# Variants of an antibody Fv against a DUF1922 protein

The target was a DUF1922 domain-containing protein from Thermoprotei.

Target sequence: MVSYKIVRCPFCRGILAVKVGQKTKTCTYCGKRIKVSSLKALALAKDSKEAGLMVRFLKAKEAGLAHELYRSEKLKDRAQRI

Starting Fv, numbered sequentially along each chain: VH: QVQLVQSGAEVKKPGASVKVSCKASGYTFTDADAHWVRQAPGQGLEWMGRILEALNIIKYAPRLQDRVTMTRDTSTSTVYMELSSLRSEDTAVYYCARSRNPSLEYWGQGTTVTVSS VL: DVVMTQSPLSLPVTLGQPASISCKSSQSLLNSFGDNKLNWFQQRPGQSPRRLIYWATNRSSGVPDRFSGSGSGTDFTLKISRVEAEDVGVYYCMQTHESLGTFGQGTRLEIK

Backbone model:
């Protein structure tokens, strides 16, 4: 069961989690209201805890630090499934 | 309204250390990036390092990594930069820049550090 | 180490005329998500830097639309369509690709 998708804000490119079926969300980074229903998923998650871990891992990947984070946390398997 | 307020100007002798603070107000910077940037008189901007708060990782410019330490106090929304073994060429204005995303959106007023004998 | 090279380093411009500043990177700044991690900053005399453009093309809030950024990979351009007196200052590109940061040398824009 997938309850969340991880998306990128079309205005500021911030990485955030939204519920599957959600239509809009206020971006927690730039404050703009975004239509999330049509956004491409970077990853999928089954619950809010997994969504938080995926957001953290994708931020690390964007910064070129995924390897560093992997050594300190149990996140590799979840991030690679997408 | 977001404000970044830095600690006041410092005059130091060679070989000493300096610690500059940067306090955020009007916004919660949980999971925010913080950067330190310096500018020597008449010179361009030099990146010193960053705190990636969401990842609990700190990265330093390779030229400075042996002398710079960056720390944070999340309860006061404050980040710090400490530079040791000061030299005259460390005379500069030191800026903090913070944001959740995208990076370096908000800048502090700058802190002048003068290193003279 | 990523090297950022700006040109020109000094840019005298007549009021109302366009200006163009080049920034070249020694390495591609395009990340695995398709974003170019290049930013542009303006520093007016006596002031802290101000972000103009983030990730090559995105104008920051409150920045006039006469400012635009373009480019990808290693070659980037900041354009001012019609220079105004308030645009006097130094302009910096900066890369933040893969955790570290590097500024270009700066371009000093003056009204001639």

Every structure and binding outcome here was computed rather than measured.

## Round 1

The changes L:F33K and L:Y54F had no appreciable effect on predicted affinity (H: and L: mark the binder's heavy and light chains; unprefixed residues are the target's). L:Phe33 had rested against Arg8, Leu58, Lys61 and Glu62, whereas lysine found no lasting partner. L:Phe54, lacking a hydroxyl, lost the hydrogen bond to the Phe11 backbone but kept Cys12 and reached Arg13. New heavy-chain packing may have offset the losses.

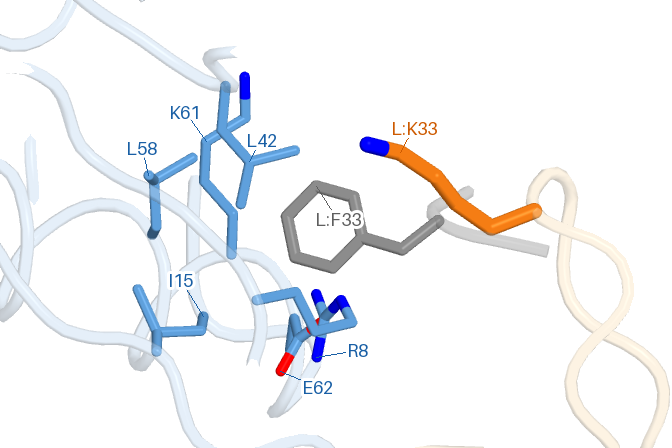
L:F33K, with the old side chain gray, the new one orange, and target residues including Arg8, Leu58, Lys61 and Glu62 blue. The close-ups each come from a single predicted structure, whose polar contacts are dashed; the description keeps to bonds found in a majority of the models.

## Round 2

Carrying L:F33Y alone, the binder was predicted to be weaker than the baseline. It could not be placed reliably on the target, so its contacts were unknown. The added hydroxyl may have been hard to accommodate where the phenylalanine ring had fitted.

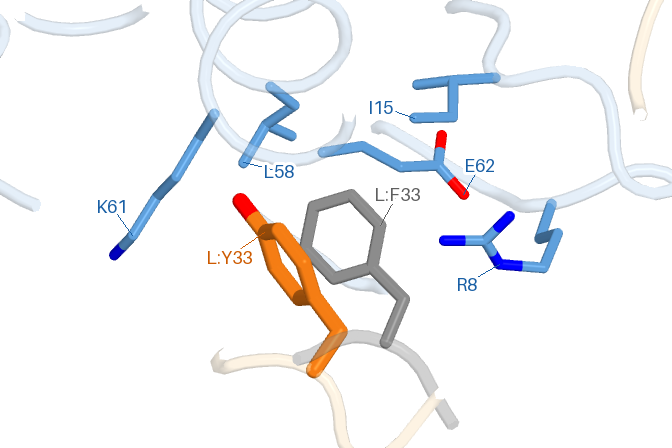
L:F33Y beside target Arg8, Ile15, Leu58, Lys61 and Glu62.

## Round 3

Following H:R100L, L:N31K and L:S99F, the binder was expected to bind far less tightly. In the baseline, H:Arg100 lay against Tyr29, L:Asn31 grazed Glu62, and L:Ser99 touched Leu65 while sharing a backbone hydrogen bond with Ala63. No dependable complex emerged. Phenylalanine might have crowded that close backbone approach, but no single change could be blamed.

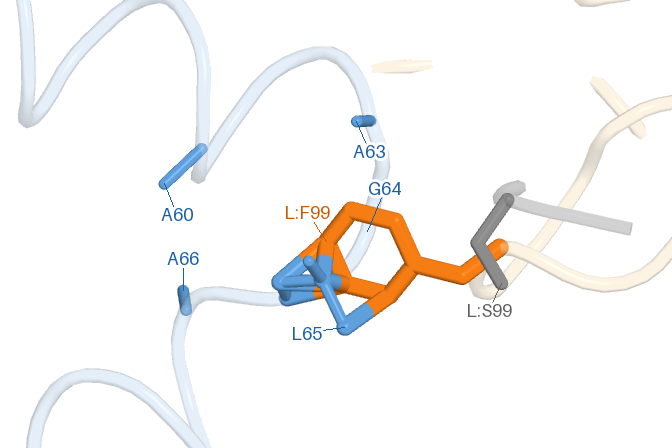
L:S99F beside target Ala63, Gly64 and Leu65.

## Round 4

The binder with L:F33T, L:N58Y and L:E98D was comparable to the baseline in predicted strength. The small L:Thr33 only brushed Arg8 and Glu62, and the shortened L:Asp98 lost contact with Gly64. In CDR-L2, however, L:Tyr58 reached Arg13, which asparagine had not. Gains and losses may have cancelled, and none of the changes was kept.

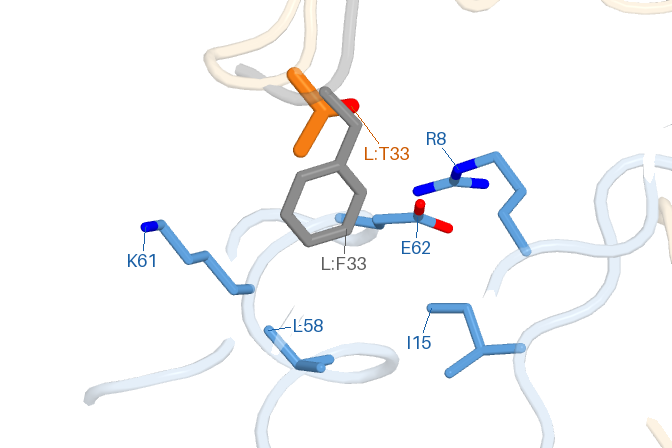
L:F33T beside target Arg8, Leu58, Lys61 and Glu62.

## Round 5

H:L55Y with L:S32D yielded a binder predicted to grip less firmly than the baseline. H:Leu55 had nestled against helical Arg56 and Ala60, while L:Ser32 had skimmed Lys61. Tyrosine may have been too bulky beside the helix, but the variant's placement was too uncertain to show a cause.

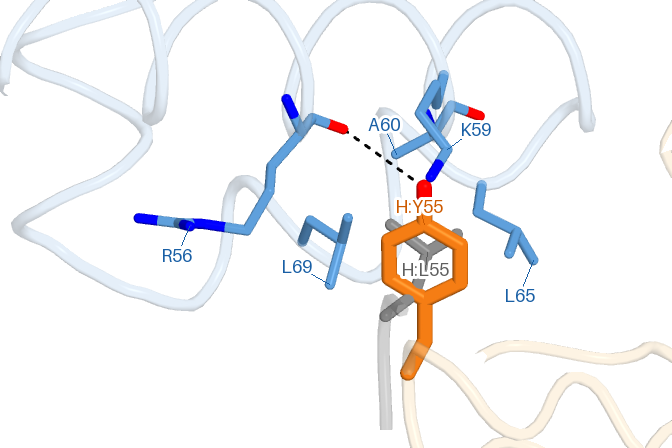
H:L55Y beside target Arg56, Lys59 and Ala60.

## Round 6

Once H:A54L and H:I57L were made, the modelled interaction remained about as strong as the baseline's. H:Leu57 extended its packing from Leu65 to Glu68 and Leu69, but the backbone at H:54 and H:55 stopped hydrogen-bonding to Arg56. CDR-H2 seemed to have traded one hold for another, and the baseline stood.

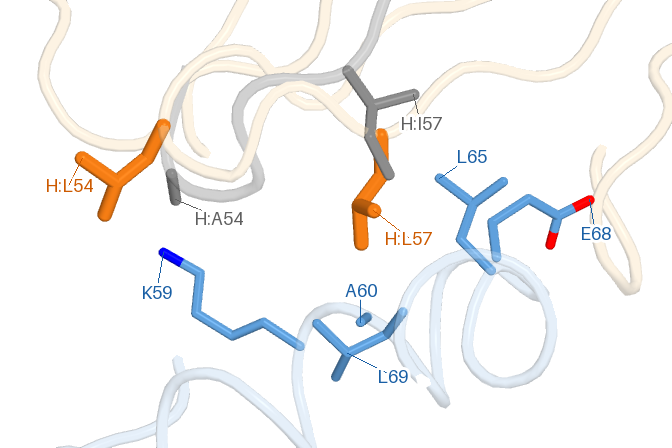
H:I57L and H:A54L near target Ala60, Leu65, Glu68 and Leu69.

## Round 7

The predicted effect of L:S99G on affinity was beneficial. Glycine in CDR-L3 gave up serine's contact with Leu65 but retained the backbone hydrogen bond to Ala63. Elsewhere, H:Ile57 met Glu68, and L:Asn31 bonded to the Glu62 backbone. Removing the side chain plausibly let the loops settle more comfortably against the target. This variant became the baseline.

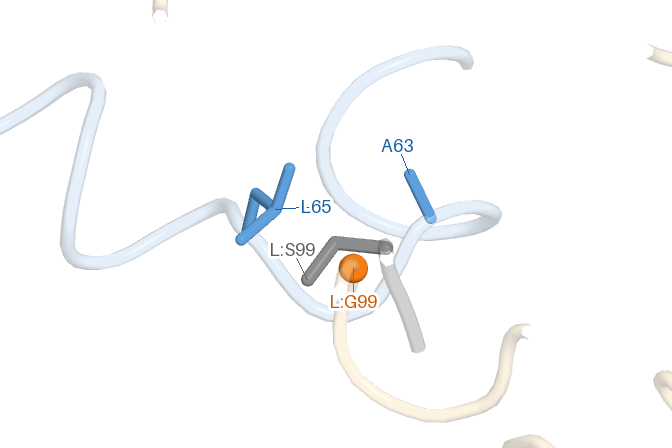
L:S99G beside target Ala63 and Leu65.

## Round 8

Carrying H:N101S and L:D35K, the binder was computed to be far weaker than the baseline. H:Asn101 had bonded to the Cys12 backbone and touched Tyr29, while L:Asp35 had formed salt bridges with Arg8 and Arg13. The variant had no trustworthy bound model. A positive charge facing those arginines was a likely cause, although the serine could have contributed.

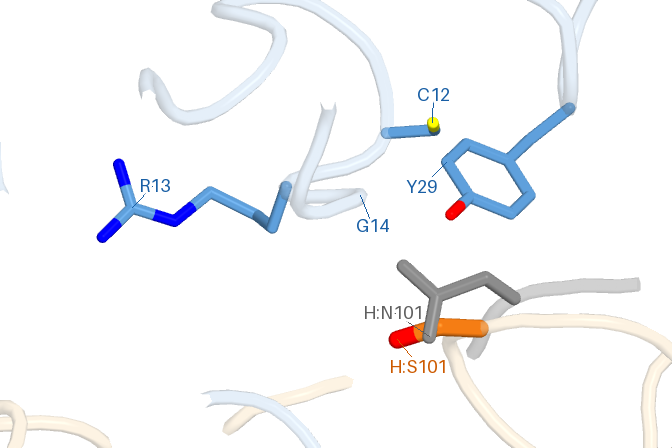
H:N101S, with the variant laid onto the earlier design's pose, near target Cys12, Arg13, Gly14 and Tyr29.

## Round 9

Following H:N101F, the binder was expected to bind about as tightly as the baseline. This CDR-H3 residue exchanged its hydrogen bond to Cys12 for broader packing across Gly14, Ile15, Tyr29 and Lys59. Meanwhile, CDR-H2 lost its backbone bonds to Arg56. The ring fitted without net benefit and was not retained.

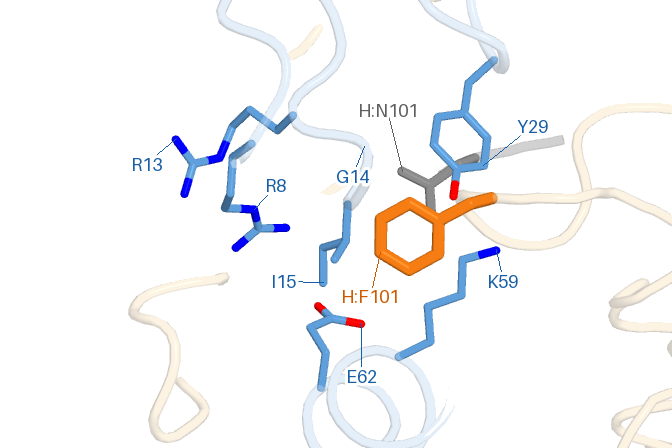
H:N101F among target Gly14, Ile15, Tyr29 and Lys59.

## Round 10

The binder with H:R100V was a weaker predicted hit than the baseline. Valine still touched Tyr29, as arginine had, but neighbouring H:Asn101 no longer did. The short, branched side chain may have altered how CDR-H3 lay against that ring.

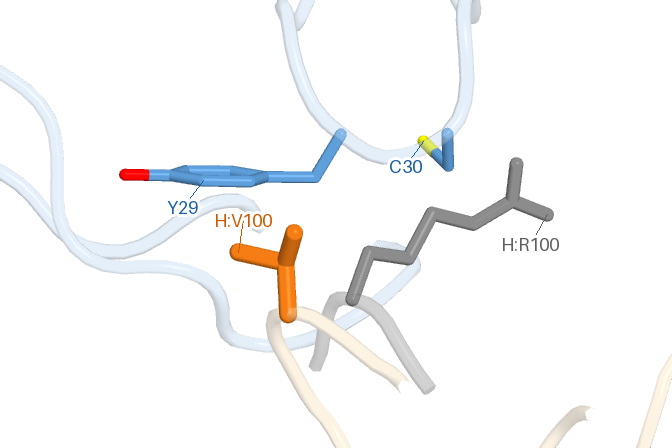
H:R100V beside target Tyr29 and Cys30.

## Round 11

H:R100E, H:N101D and L:E98D yielded a binder expected to grip far less firmly than the baseline. The heavy-chain residues had engaged Tyr29 and Cys12, whereas L:Glu98 had only skirted Ala63 to Leu65. No convincing bound arrangement was found. Adjacent carboxylates may have been costly to bury against these uncharged partners, though the changes were not separated.

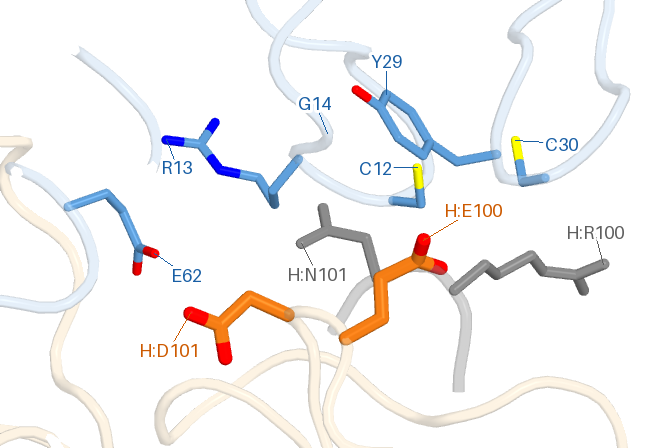
H:N101D and H:R100E, with the variant laid onto the earlier design's pose, near target Cys12, Arg13, Tyr29 and Glu62.

## Round 12

Once H:L104S and L:N58Y were made, the predicted interaction was greatly strengthened. L:Tyr58 lay against Arg13, offering an aromatic face of the kind that suits arginine. Neither leucine nor serine at H:104 held the target, yet nearby contacts shifted: H:Pro102 met Arg13, and H:Ser103 bonded to the Cys12 backbone in place of H:Asn101.

L:N58Y had also appeared in round 4, in different company and without net gain, so the credit could not go to tyrosine alone. Serine may have helped by reshaping CDR-H3. Both changes entered the baseline.

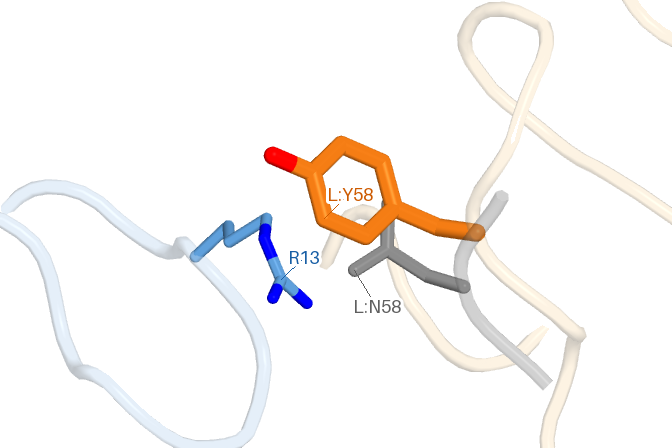
L:N58Y beside target Arg13.

## Round 13

The combined effect of H:A54D, H:S103P and L:L30V on predicted affinity was beneficial. Where alanine had scarcely reached Arg56, H:Asp54 packed against it and formed a salt bridge. H:Pro103 lost serine's hold on Cys12, while H:Asn101 turned to Lys59 and Glu62. L:30 had no stable target contact before or after. The new charge pair was a plausible explanation, but was not tested alone. All three changes were carried forward.

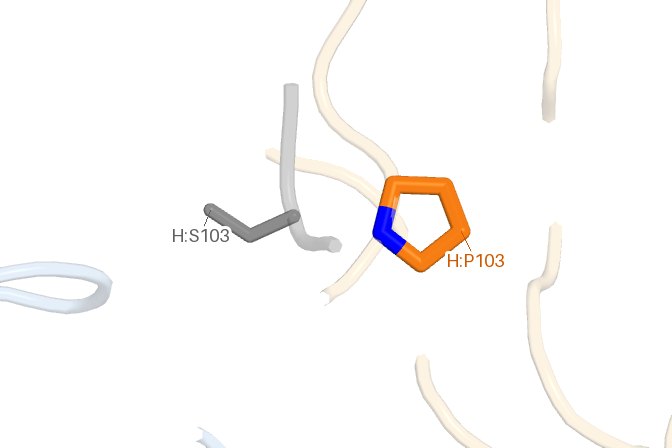
H:S103P, with the old binder laid onto the new pose and no target residue close enough to draw.

## Round 14

Carrying H:N101F, L:F33R and L:K37R, the binder was predicted to be much weaker than the baseline. H:Phe101 stayed against Lys59 but lost the hydrogen bond to Glu62, and L:Arg37 did not reproduce lysine's salt bridge to that glutamate. L:Arg33 abandoned the helix packing and sat near the like-charged Arg8. Each change loosened the hold on Glu62, which may explain why phenylalanine was tolerated in round 9 but this combination was not.

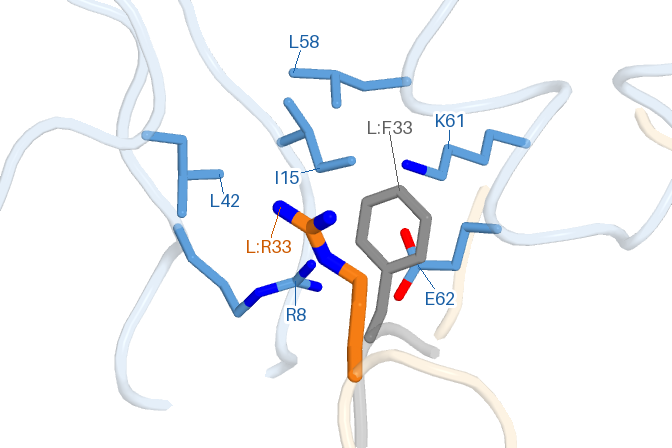
L:F33R near target Arg8, Leu58, Lys61 and Glu62.

## Round 15

Following H:L55I, H:I57V and L:F33Y, the binder was expected to bind far less tightly. H:Ile55 touched Arg56 instead of Phe57, H:Val57 kept isoleucine's partners, and L:Tyr33 lost Leu58. These modest shifts did not fully explain so large a decline, although round 2 cast suspicion on the tyrosine.

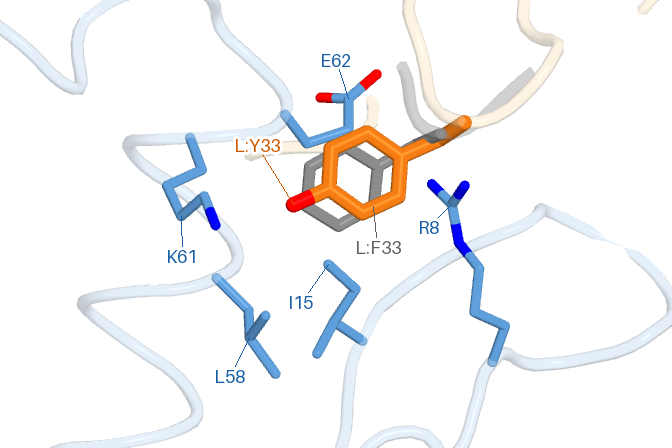
L:F33Y near target Ile15, Leu58, Lys61 and Glu62.

## Round 16

The binder with H:I58R and H:K59Q was a far weaker predicted hit than the baseline. H:Ile58 had been at the fringe of Glu68, and arginine made no lasting contact. H:Lys59 had lain along Leu65 and paired with Glu68, whereas neutral glutamine only grazed them. Neighbouring packing on Phe57, Leu65 and Leu69 also disappeared, suggesting that the salt bridge had helped anchor CDR-H2, though the arginine might also have disturbed the loop.

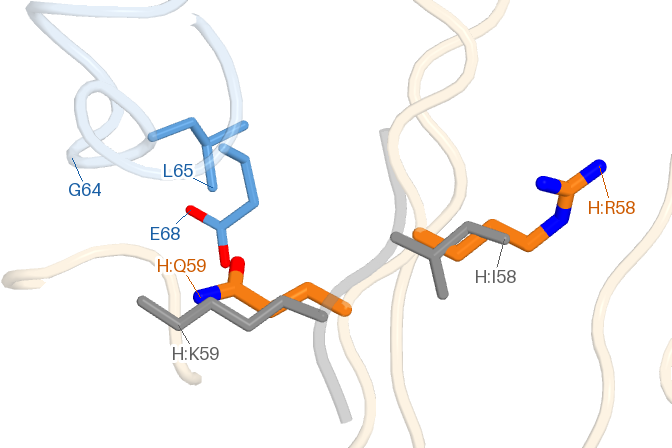
H:K59Q and H:I58R near target Gly64, Leu65 and Glu68.

## The best design and what the target wanted

The round 13 variant was best overall, with a confidently modelled interface and far better predicted binding than the start. It carried H:A54D, H:S103P, H:L104S, L:L30V, L:N58Y and L:S99G.

Final sequence: VH: QVQLVQSGAEVKKPGASVKVSCKASGYTFTDADAHWVRQAPGQGLEWMGRILEDLNIIKYAPRLQDRVTMTRDTSTSTVYMELSSLRSEDTAVYYCARSRNPPSEYWGQGTTVTVSS VL: DVVMTQSPLSLPVTLGQPASISCKSSQSLVNSFGDNKLNWFQQRPGQSPRRLIYWATYRSSGVPDRFSGSGSGTDFTLKISRVEAEDVGVYYCMQTHEGLGTFGQGTRLEIK

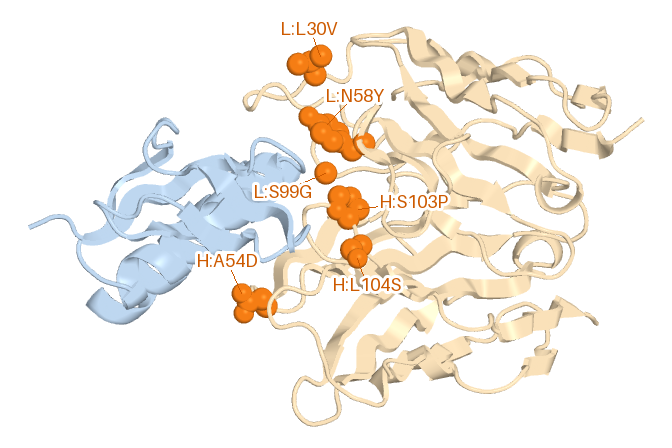
The final complex, with the target pale blue, the binder pale orange, and side chains differing from the start as orange spheres.

Along the target's helices, the predictions favored aliphatic packing flanked by complementary charges. H:Leu52, H:Leu55 and H:Ile57 covered Phe57, Ala60, Leu65 and Leu69, while H:Asp54 paired with Arg56 and H:Lys59 with Glu68. Glu62 was met by L:Lys37 and the amides of H:Asn101 and L:Asn31, and glycine at L:99 suited the backbone approach to Ala63.

At the target's strands and loops, the predictions favored acidic L:Asp35 facing Arg8 and Arg13, aromatic L:Trp55 and L:Tyr58 against Arg13, and H:Pro102 against Cys12 and Tyr29.

They disfavored tyrosine at L:33 and valine at H:100, each tested alone. Less certainly, because the changes came in groups, they argued against bulk at L:99, acids at H:100 and H:101, reversing the charge at L:35, neutralizing H:59, and removing the partners of Glu62.